# Mutating an antibody Fv against a BetI-type repressor protein

The target is a BetI-type transcriptional repressor C-terminal domain-containing protein: MNSSPPPLSLSITYKQAQRLTHYIQIFRRFAWENIEPTAERNAELRALQALHGRIMSKMDQHNESITLSIMPDERLAMKMMISHVLGRYQVSAATRERTLAIADLTALKSFLDGN

The starting Fv, numbered sequentially along each chain: VH: EVQLQQSGPELVKPGASVKMSCKASGYTFTSYAMHWVKQKPGQGLEWIGYIAPKSGYTKYNEKFKGKATLTSDKSSSTAYMELSSLTSEDSAVYYCARLTKLYYWGQGTLVTVSA VL: DIVMTQSPATLSVTPGDRVSLSCRASQSINDFLHWYRQKSHESPRLLIKYADELESGIPSRFSGSGSGSDFTLSINSVEPEDVGVYYCQNIYDFLLTFGSGTKLEIK

Here is the predicted structure of the unmutated complex.
């Protein structure tokens, strides 16, 4: 493998960052319980754990806007997370949480697909 | 009914090796990792590692790399752990366990290392 | 590595007491924390999953709370059968670390 693609720059609000950490943990729990714990699964979860840690660190600065650098391995893991969590919310009860989650995850999906 | 049936106690000499077994019944053996946990007399629980029987993938606590070797036999639904170069520090009860979705523990295998 | 610290090491109580057992992680593990009880000469038994989810078949006097790095297991009215050692377990990373344990005794 020569070189990885450059990281993506994602700008989101503090509130969007909070919800993103929640979506990551929903997927990590699902994967822990339901996906065979191979090297591949563990690499994907490690990538999401690293992203989660950077989001938390940025949130500790309490800025209204947060800029995240999305690494190539995190991008792939995010696509898997979005696919699962979006599908989960789409079949859940109609709540404000569901409405926000579908909007968030749809926007993230479009961002990742467009880059 | 799910059962994890472990092999019987072992009395072994320093420098030797021992291989113990854990036979699973009542669930699909290849769908879940088998974990191994050490407990020295009167002490706490220490995670050794797991094997994912479908792929044969293993993950070890770094402390136990070179000490423990995890294998499995899909046809007999049996997981194995071999401990090498035994010392008195290896005298303990060793548990096999399934630690995802539904949680099951074997009854433990006592290993006593005596000169 | 994530270190799990449990306190107190030993807790001596009278039946009927409300008790709380503490578990602290060296970094945030969100709610990726399980609680077990091990009775003398038995295998550990899962009590609580993901900090606050009571396992099927466990009496409702047991409850869990907390998230991040500070977690509590509560027994609202201790019974003699609750004697044993209680362990918290980190499941946040790939090193499934147990705490040192809290021994619960009846006076």
């Amino acid at each position: 493998m020569n070189s990885s693609p450059p990281p993506l720059s994602l700008s989101i609000t503090y509130k969007q960052a909070q919800r993103l950490t929640h979506y990551i943990q929903i997927f990590r729990r699902f994967a822990w319980e339901n996906i065979e714990p191979t090297a591949e699964r563990n690499a994907e979860l490690r990538a999401l754990q690293a992203l989660h840690g950077r989001i938390m660190s940025k949130m500790d600065q309490h800025n209204e806007s947060i800029t995240l650098s999305i690494m190539p391995d995190e991008r792939l893991a995010m696509k898997m997370m979005i696919s699962h969590v979006l599908g989960r919310y789409q079949v859940s009860a109609a709540t404000r949480e569901r409405t926000l989650a579908i909007a968030d995850l749809t926007a993230l999906k479009s961002f990742l697909d467009g880059n | 009914e799910v059962q994890l049936q472990q092999s019987g106690p072992e009395l072994v000499k320093p420098g030797a090796s021992v291989k113990m077994s854990c036979k699973a019944s009542g669930y699909t053996f290849t769908s879940y990792a088998m974990h191994w946990v050490k407990q020295k007399p009167g002490q706490g629980l220490e995670w050794i590692g797991y094997i994912a029987p479908k792929s044969g993938y293993t993950k070890y606590n770094e402390k136990f790399k070179g000490k423990a070797t995890l294998t499995s036999d899909k046809s007999s639904s049996t997981a194995y752990m071999e401990l090498s170069s035994l010392t008195s520090e290896d005298s303990a009860v060793y548990y096999c366990a399934r630690l995802t979705k539904l949680y099951y523990w074997g009854q433990g295998t006592l290993v006593t290392v005596s000169a | 590595d994530i270190v799990m610290t449990q306190s107190p090491a030993t807790l001596s109580v009278t039946p009927g007491d409300r008790v709380s057992l503490s578990c602290r992680a060296s970094q945030s593990i969100n709610d990726f924390l399980h609680w077990y009880r091990q009775k003398s000469h038995e295998s550990p038994r899962l009590l609580i999953k993901y900090a606050d989810e009571l396992e099927s078949g466990i009496p409702s006097r047991f409850s869990g709370s907390g998230s991040g790095s500070d977690f509590t297991l509560s027994i609202n009215s201790v019974e003699p059968e609750d004697v044993g050692v209680y362990y918290c377990q980190n499941i946040y990373d790939f090193l499934l670390t147990f705490g040192s344990g809290t021994k619960l005794e009846i006076k």

The site spans helical surface and a loop running from Glu36 to Thr38. The light chain meets target Gln25, Arg28, Arg29 and Trp32, the heavy chain covers the loop, and both reach target Glu33. All structures and binding outcomes here are computed, not measured. Each step mutates the incumbent, the best design so far.

## Heavy-chain Tyr57→Phe

The predicted binding verdict on heavy-chain Tyr57→Phe is steady. Either ring lies against target Pro37, Thr38 and Ala39, which suggests that the hydroxyl adds little at this CDR-H2 position. The incumbent keeps tyrosine.

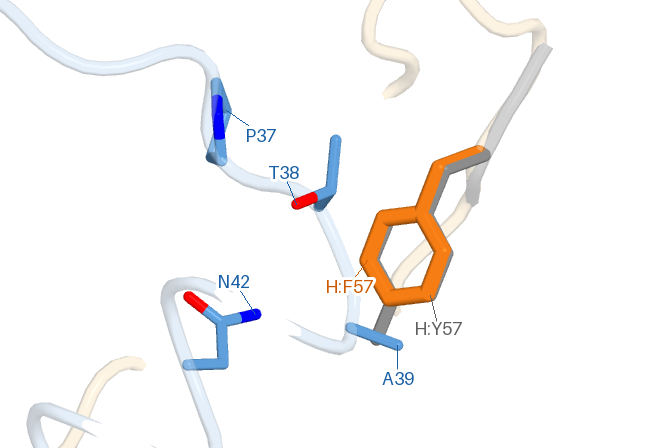
Heavy-chain Tyr57→Phe, with the old side chain gray, the new one orange, and target Pro37, Thr38, Ala39 and Asn42 blue. Only one of the repeated predictions is pictured each time, with dashes for its possible hydrogen bonds; the text follows the consensus of the predictions, so the two can differ.

## Heavy-chain Tyr50→Gly

Heavy-chain Tyr50→Gly reads as a loss for predicted binding. This CDR-H2 tyrosine rests on target Pro37 and hydrogen-bonds to its backbone and to target Asn42. Glycine, lacking a side chain, keeps none of this, which probably explains the drop. Heavy-chain Ser55 also loses its hydrogen bonds to target Glu36, which pairs with heavy-chain Lys54 instead.

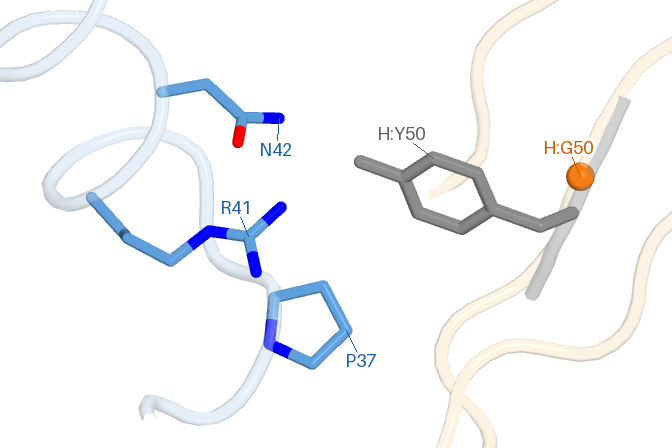
Heavy-chain Tyr50→Gly with target Pro37, Arg41 and Asn42.

## Light-chain Asp31→Glu

The Fv carrying light-chain Asp31→Glu is predicted to outperform the incumbent, and replaces it. The CDR-L1 aspartate has no lasting target contact, while glutamate, one methylene longer, hydrogen-bonds to target Gln25. The extra reach plausibly helps. Target Arg28 also changes partners, leaving light-chain Tyr92 for a hydrogen bond with light-chain Asn30.

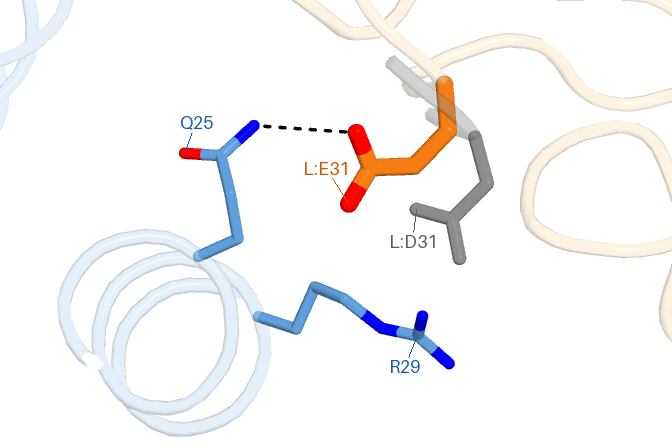
Light-chain Asp31→Glu with target Gln25 and Arg29.

## Light-chain Ile91→Asn

With light-chain Ile91→Asn, modelled binding deteriorates relative to the incumbent. Both residues touch target Trp32 from CDR-L3, but a polar amide is probably a poorer partner for the indole ring than a branched hydrocarbon. Target Arg28 also shifts its hydrogen bond back to the backbone of light-chain Tyr92.

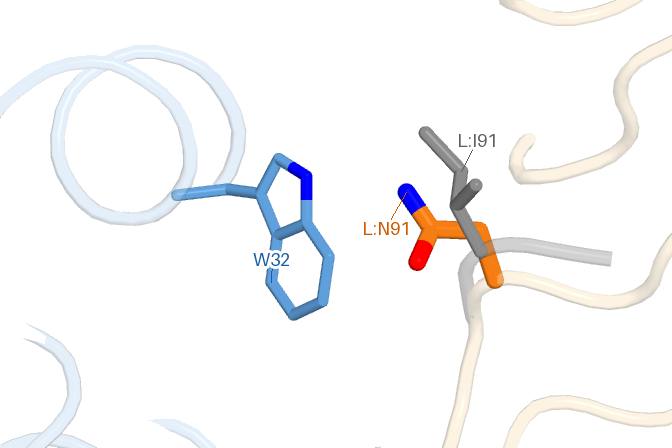
Light-chain Ile91→Asn with target Trp32.

## Heavy-chain Lys101→His

For heavy-chain Lys101→His, the computed verdict is little change in binding. This CDR-H3 position keeps its backbone hydrogen bond to target Glu33 and loses its side-chain bond to target Asn34, so the latter appears dispensable. Lysine stays.

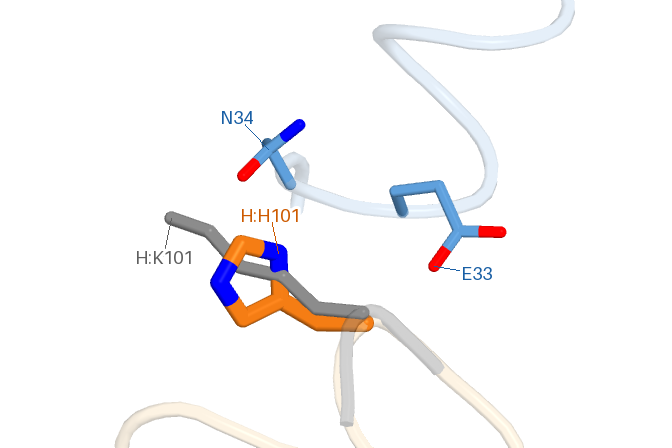
Heavy-chain Lys101→His with target Glu33 and Asn34.

## Light-chain Tyr50→Gln

Light-chain Tyr50→Gln amounts to a large loss for predicted binding. The CDR-L2 tyrosine lies against target Arg29 and hydrogen-bonds to target Glu33. Glutamine keeps only the Arg29 contact, and CDR-H2 loses some contacts with target Glu36 and Pro37. The tyrosine may therefore help seat the whole Fv.

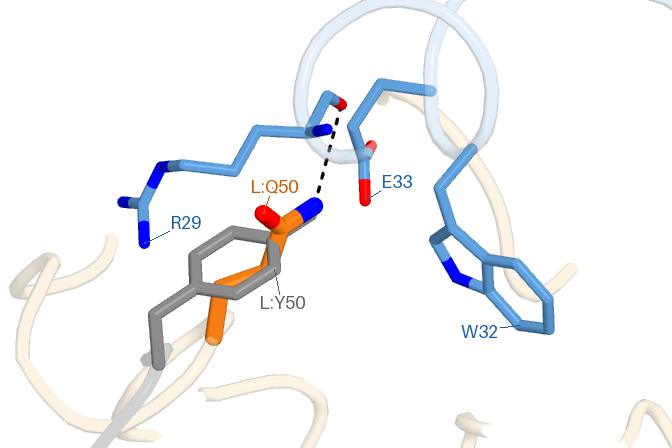
Light-chain Tyr50→Gln with target Arg29, Trp32 and Glu33.

## Light-chain Tyr50→Lys

The Fv carrying light-chain Tyr50→Lys is expected to bind far less well than the incumbent. It cannot be placed reliably on the target, so its contacts are unknown. Trading the ring for a flexible, positive side chain beside target Arg29 is a possible cause.

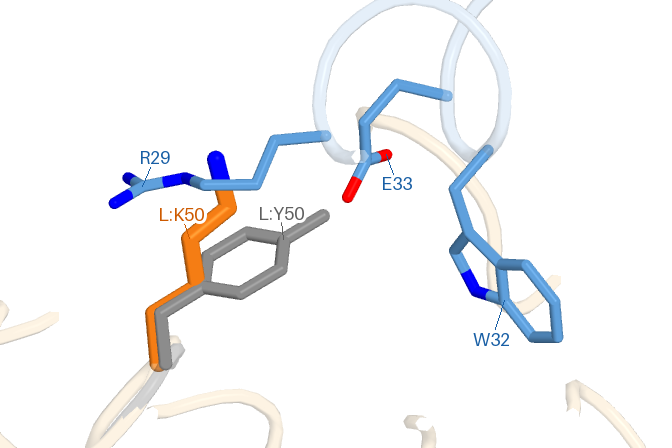
Light-chain Tyr50→Lys, laid onto the earlier design's pose, with target Arg29, Trp32 and Glu33.

## Heavy-chain Tyr57→Arg

With heavy-chain Tyr57→Arg, predicted binding deteriorates sharply. Tyrosine covers target Pro37, Thr38 and Ala39, whereas arginine only grazes the last two. Since phenylalanine is tolerated, this uncharged patch seems to need a flat aromatic face.

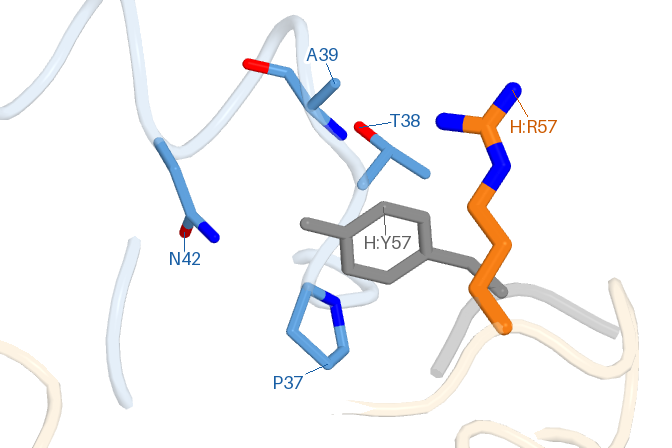
Heavy-chain Tyr57→Arg with target Pro37, Thr38, Ala39 and Asn42.

## Light-chain Tyr50→Val

The predicted binding verdict on light-chain Tyr50→Val is much worse. Valine still touches target Arg29, but is short and has no hydroxyl to offer target Glu33. Nonpolar contact alone appears insufficient here.

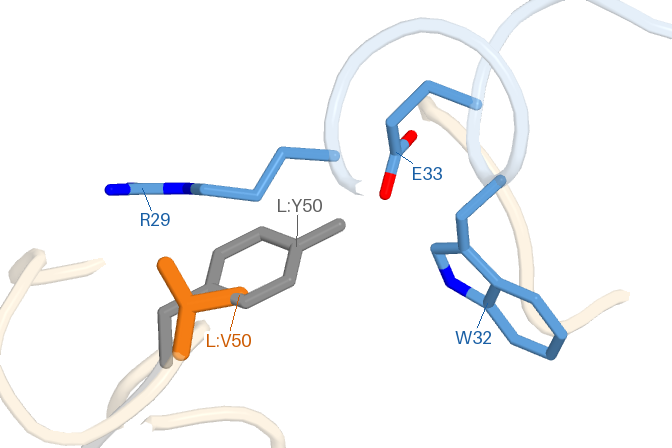
Light-chain Tyr50→Val with target Arg29, Trp32 and Glu33.

## Light-chain Tyr50→Arg

Light-chain Tyr50→Arg comes out as a heavy loss for modelled binding. Arginine turns the hydrogen bond with target Glu33 into a salt bridge, but presses its positive charge against target Arg29. Heavy-chain contacts with target Trp32 and Glu36 also drop away. Together, the replacements suggest that this position needs tyrosine's combination of a neutral ring and a hydrogen-bonding tip.

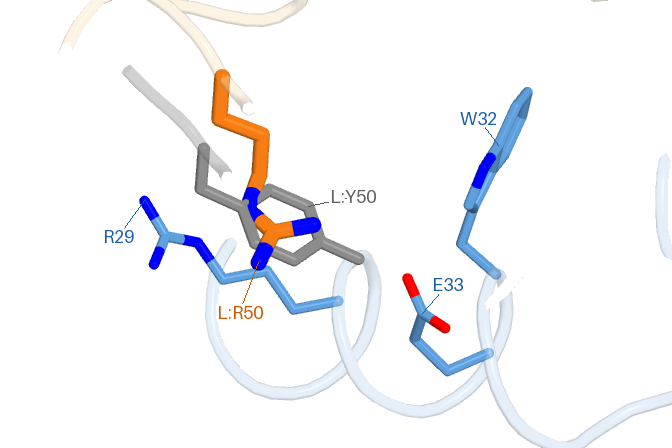
Light-chain Tyr50→Arg with target Arg29, Trp32 and Glu33.

## Light-chain Asn30→Glu

The Fv carrying light-chain Asn30→Glu outperforms the incumbent in predicted binding. The CDR-L1 asparagine hydrogen-bonds to target Gln25 and Arg28. Glutamate keeps the first bond and makes the second a salt bridge, likely a better match for this basic stretch of helix. It joins light-chain Glu31 in the new incumbent.

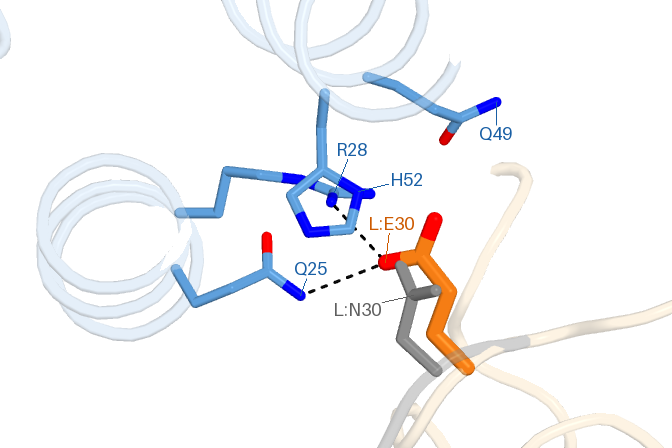
Light-chain Asn30→Glu with target Gln25, Arg28, Gln49 and His52.

## Heavy-chain Tyr57→Arg, with light-chain Glu30 present

When heavy-chain Tyr57→Arg is made in the new incumbent, computed binding again falls steeply. Arginine loses the ring's contact with target Pro37 and merely brushes target Thr38, Ala39 and Glu40. Coming near that acidic residue apparently does not make up for the lost packing.

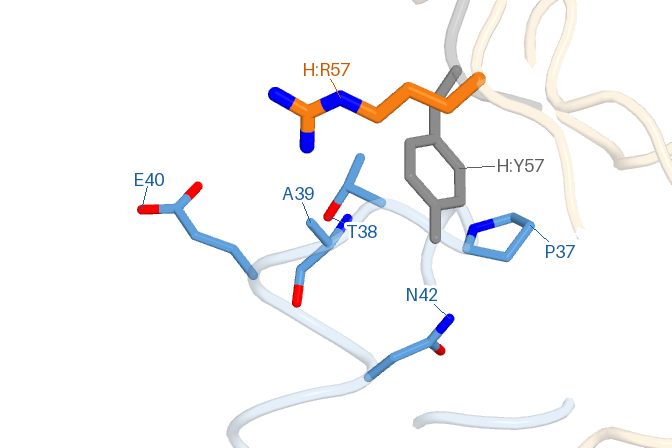
Heavy-chain Tyr57→Arg with target Pro37, Thr38, Ala39 and Glu40.

## Light-chain Leu95→Pro

For light-chain Leu95→Pro, the predicted verdict is improved binding, and the mutation is carried forward. Neither residue holds a target contact, so the effect is probably indirect: proline restricts the backbone and may reshape CDR-L3. Light-chain Asp93 gains a salt bridge with target Arg46, while light-chain Phe94 gives up contact with target Leu45 and Arg46. Heavy-chain Thr100 also comes against target Glu33.

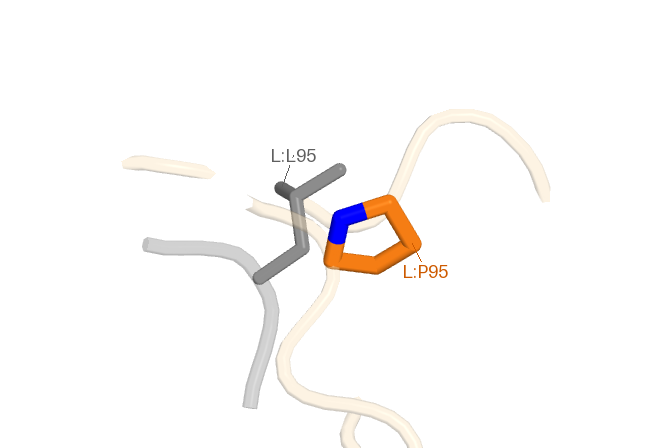
Light-chain Leu95→Pro, with no target residue close enough to be drawn.

## Light-chain Glu30→Gln

Light-chain Glu30→Gln counts as a loss for predicted binding. In the incumbent, the glutamate forms a salt bridge with target Arg28 and hydrogen-bonds to target Gln25 and His52. Glutamine retains His52, loses Gln25 and makes only a hydrogen bond to Arg28. A salt bridge that the incumbent has between light-chain Glu31 and target Arg29 also disappears. Glutamine is nearly the same shape as glutamate, so charge is the likely difference.

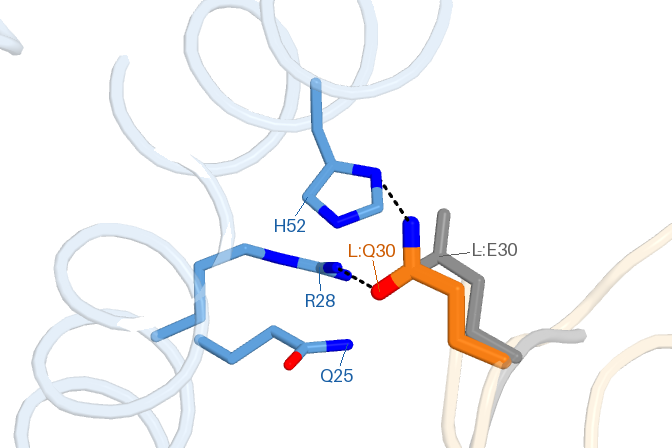
Light-chain Glu30→Gln with target Gln25, Arg28 and His52.

## Light-chain Glu30→His

The Fv carrying light-chain Glu30→His is predicted to underperform the incumbent by a wide margin. Histidine rests against target His52 but keeps none of glutamate's polar bonds, and light-chain Glu31 again loses its salt bridge. Giving up both charge and hydrogen bonds may explain why it fares worse than glutamine.

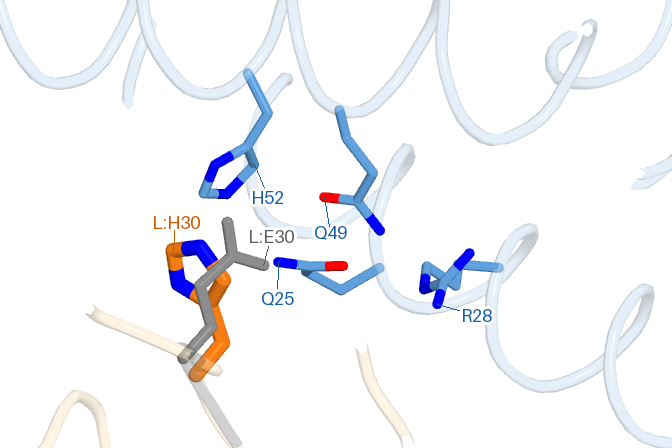
Light-chain Glu30→His with target Gln25, Arg28, Gln49 and His52.

## Light-chain Asn30→Glu + Asp31→Glu + Leu95→Pro

The best design overall carries light-chain Asn30→Glu + Asp31→Glu + Leu95→Pro and an unchanged heavy chain. It is predicted to bind far better than the starting Fv, with a confidently modelled interface.

Its sequence is: VH: EVQLQQSGPELVKPGASVKMSCKASGYTFTSYAMHWVKQKPGQGLEWIGYIAPKSGYTKYNEKFKGKATLTSDKSSSTAYMELSSLTSEDSAVYYCARLTKLYYWGQGTLVTVSA VL: DIVMTQSPATLSVTPGDRVSLSCRASQSIEEFLHWYRQKSHESPRLLIKYADELESGIPSRFSGSGSGSDFTLSINSVEPEDVGVYYCQNIYDFPLTFGSGTKLEIK

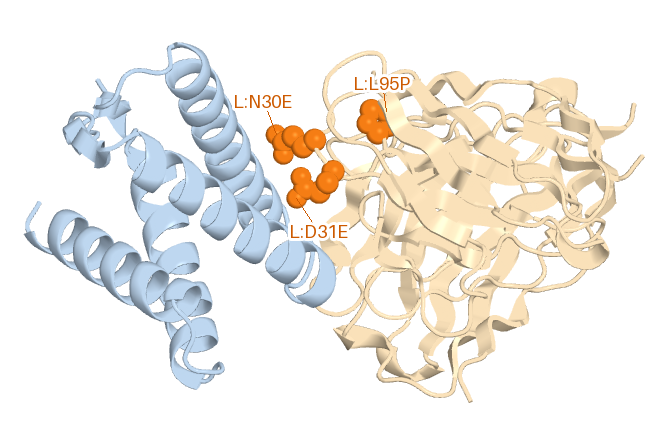
The final complex, with the target pale blue, the Fv pale orange and the mutated side chains as orange spheres.

## What this target wants

The predictions favor acidic side chains facing the target's arginines. Light-chain Glu30 pairs with target Arg28, light-chain Glu31 and Glu53 with target Arg29, and light-chain Asp93 with target Arg46. Proline is favored over leucine at light-chain 95, probably for loop shape.

They also favor aromatic and nonpolar packing. Light-chain Tyr50 spans target Arg29 and Glu33, and light-chain Ile91, Phe94 and Leu96 gather around target Trp32. The target loop at Pro37 is covered by heavy-chain Tyr50 and by a ring at heavy-chain 57, either tyrosine or phenylalanine. Heavy-chain 101 bonds through its backbone and accepts lysine or histidine.

The largest predicted penalties come from replacing light-chain Tyr50, or placing arginine at heavy-chain 57 or histidine at light-chain 30. The predictions also argue against glutamine at light-chain 30, asparagine at light-chain 91 and glycine at heavy-chain 50.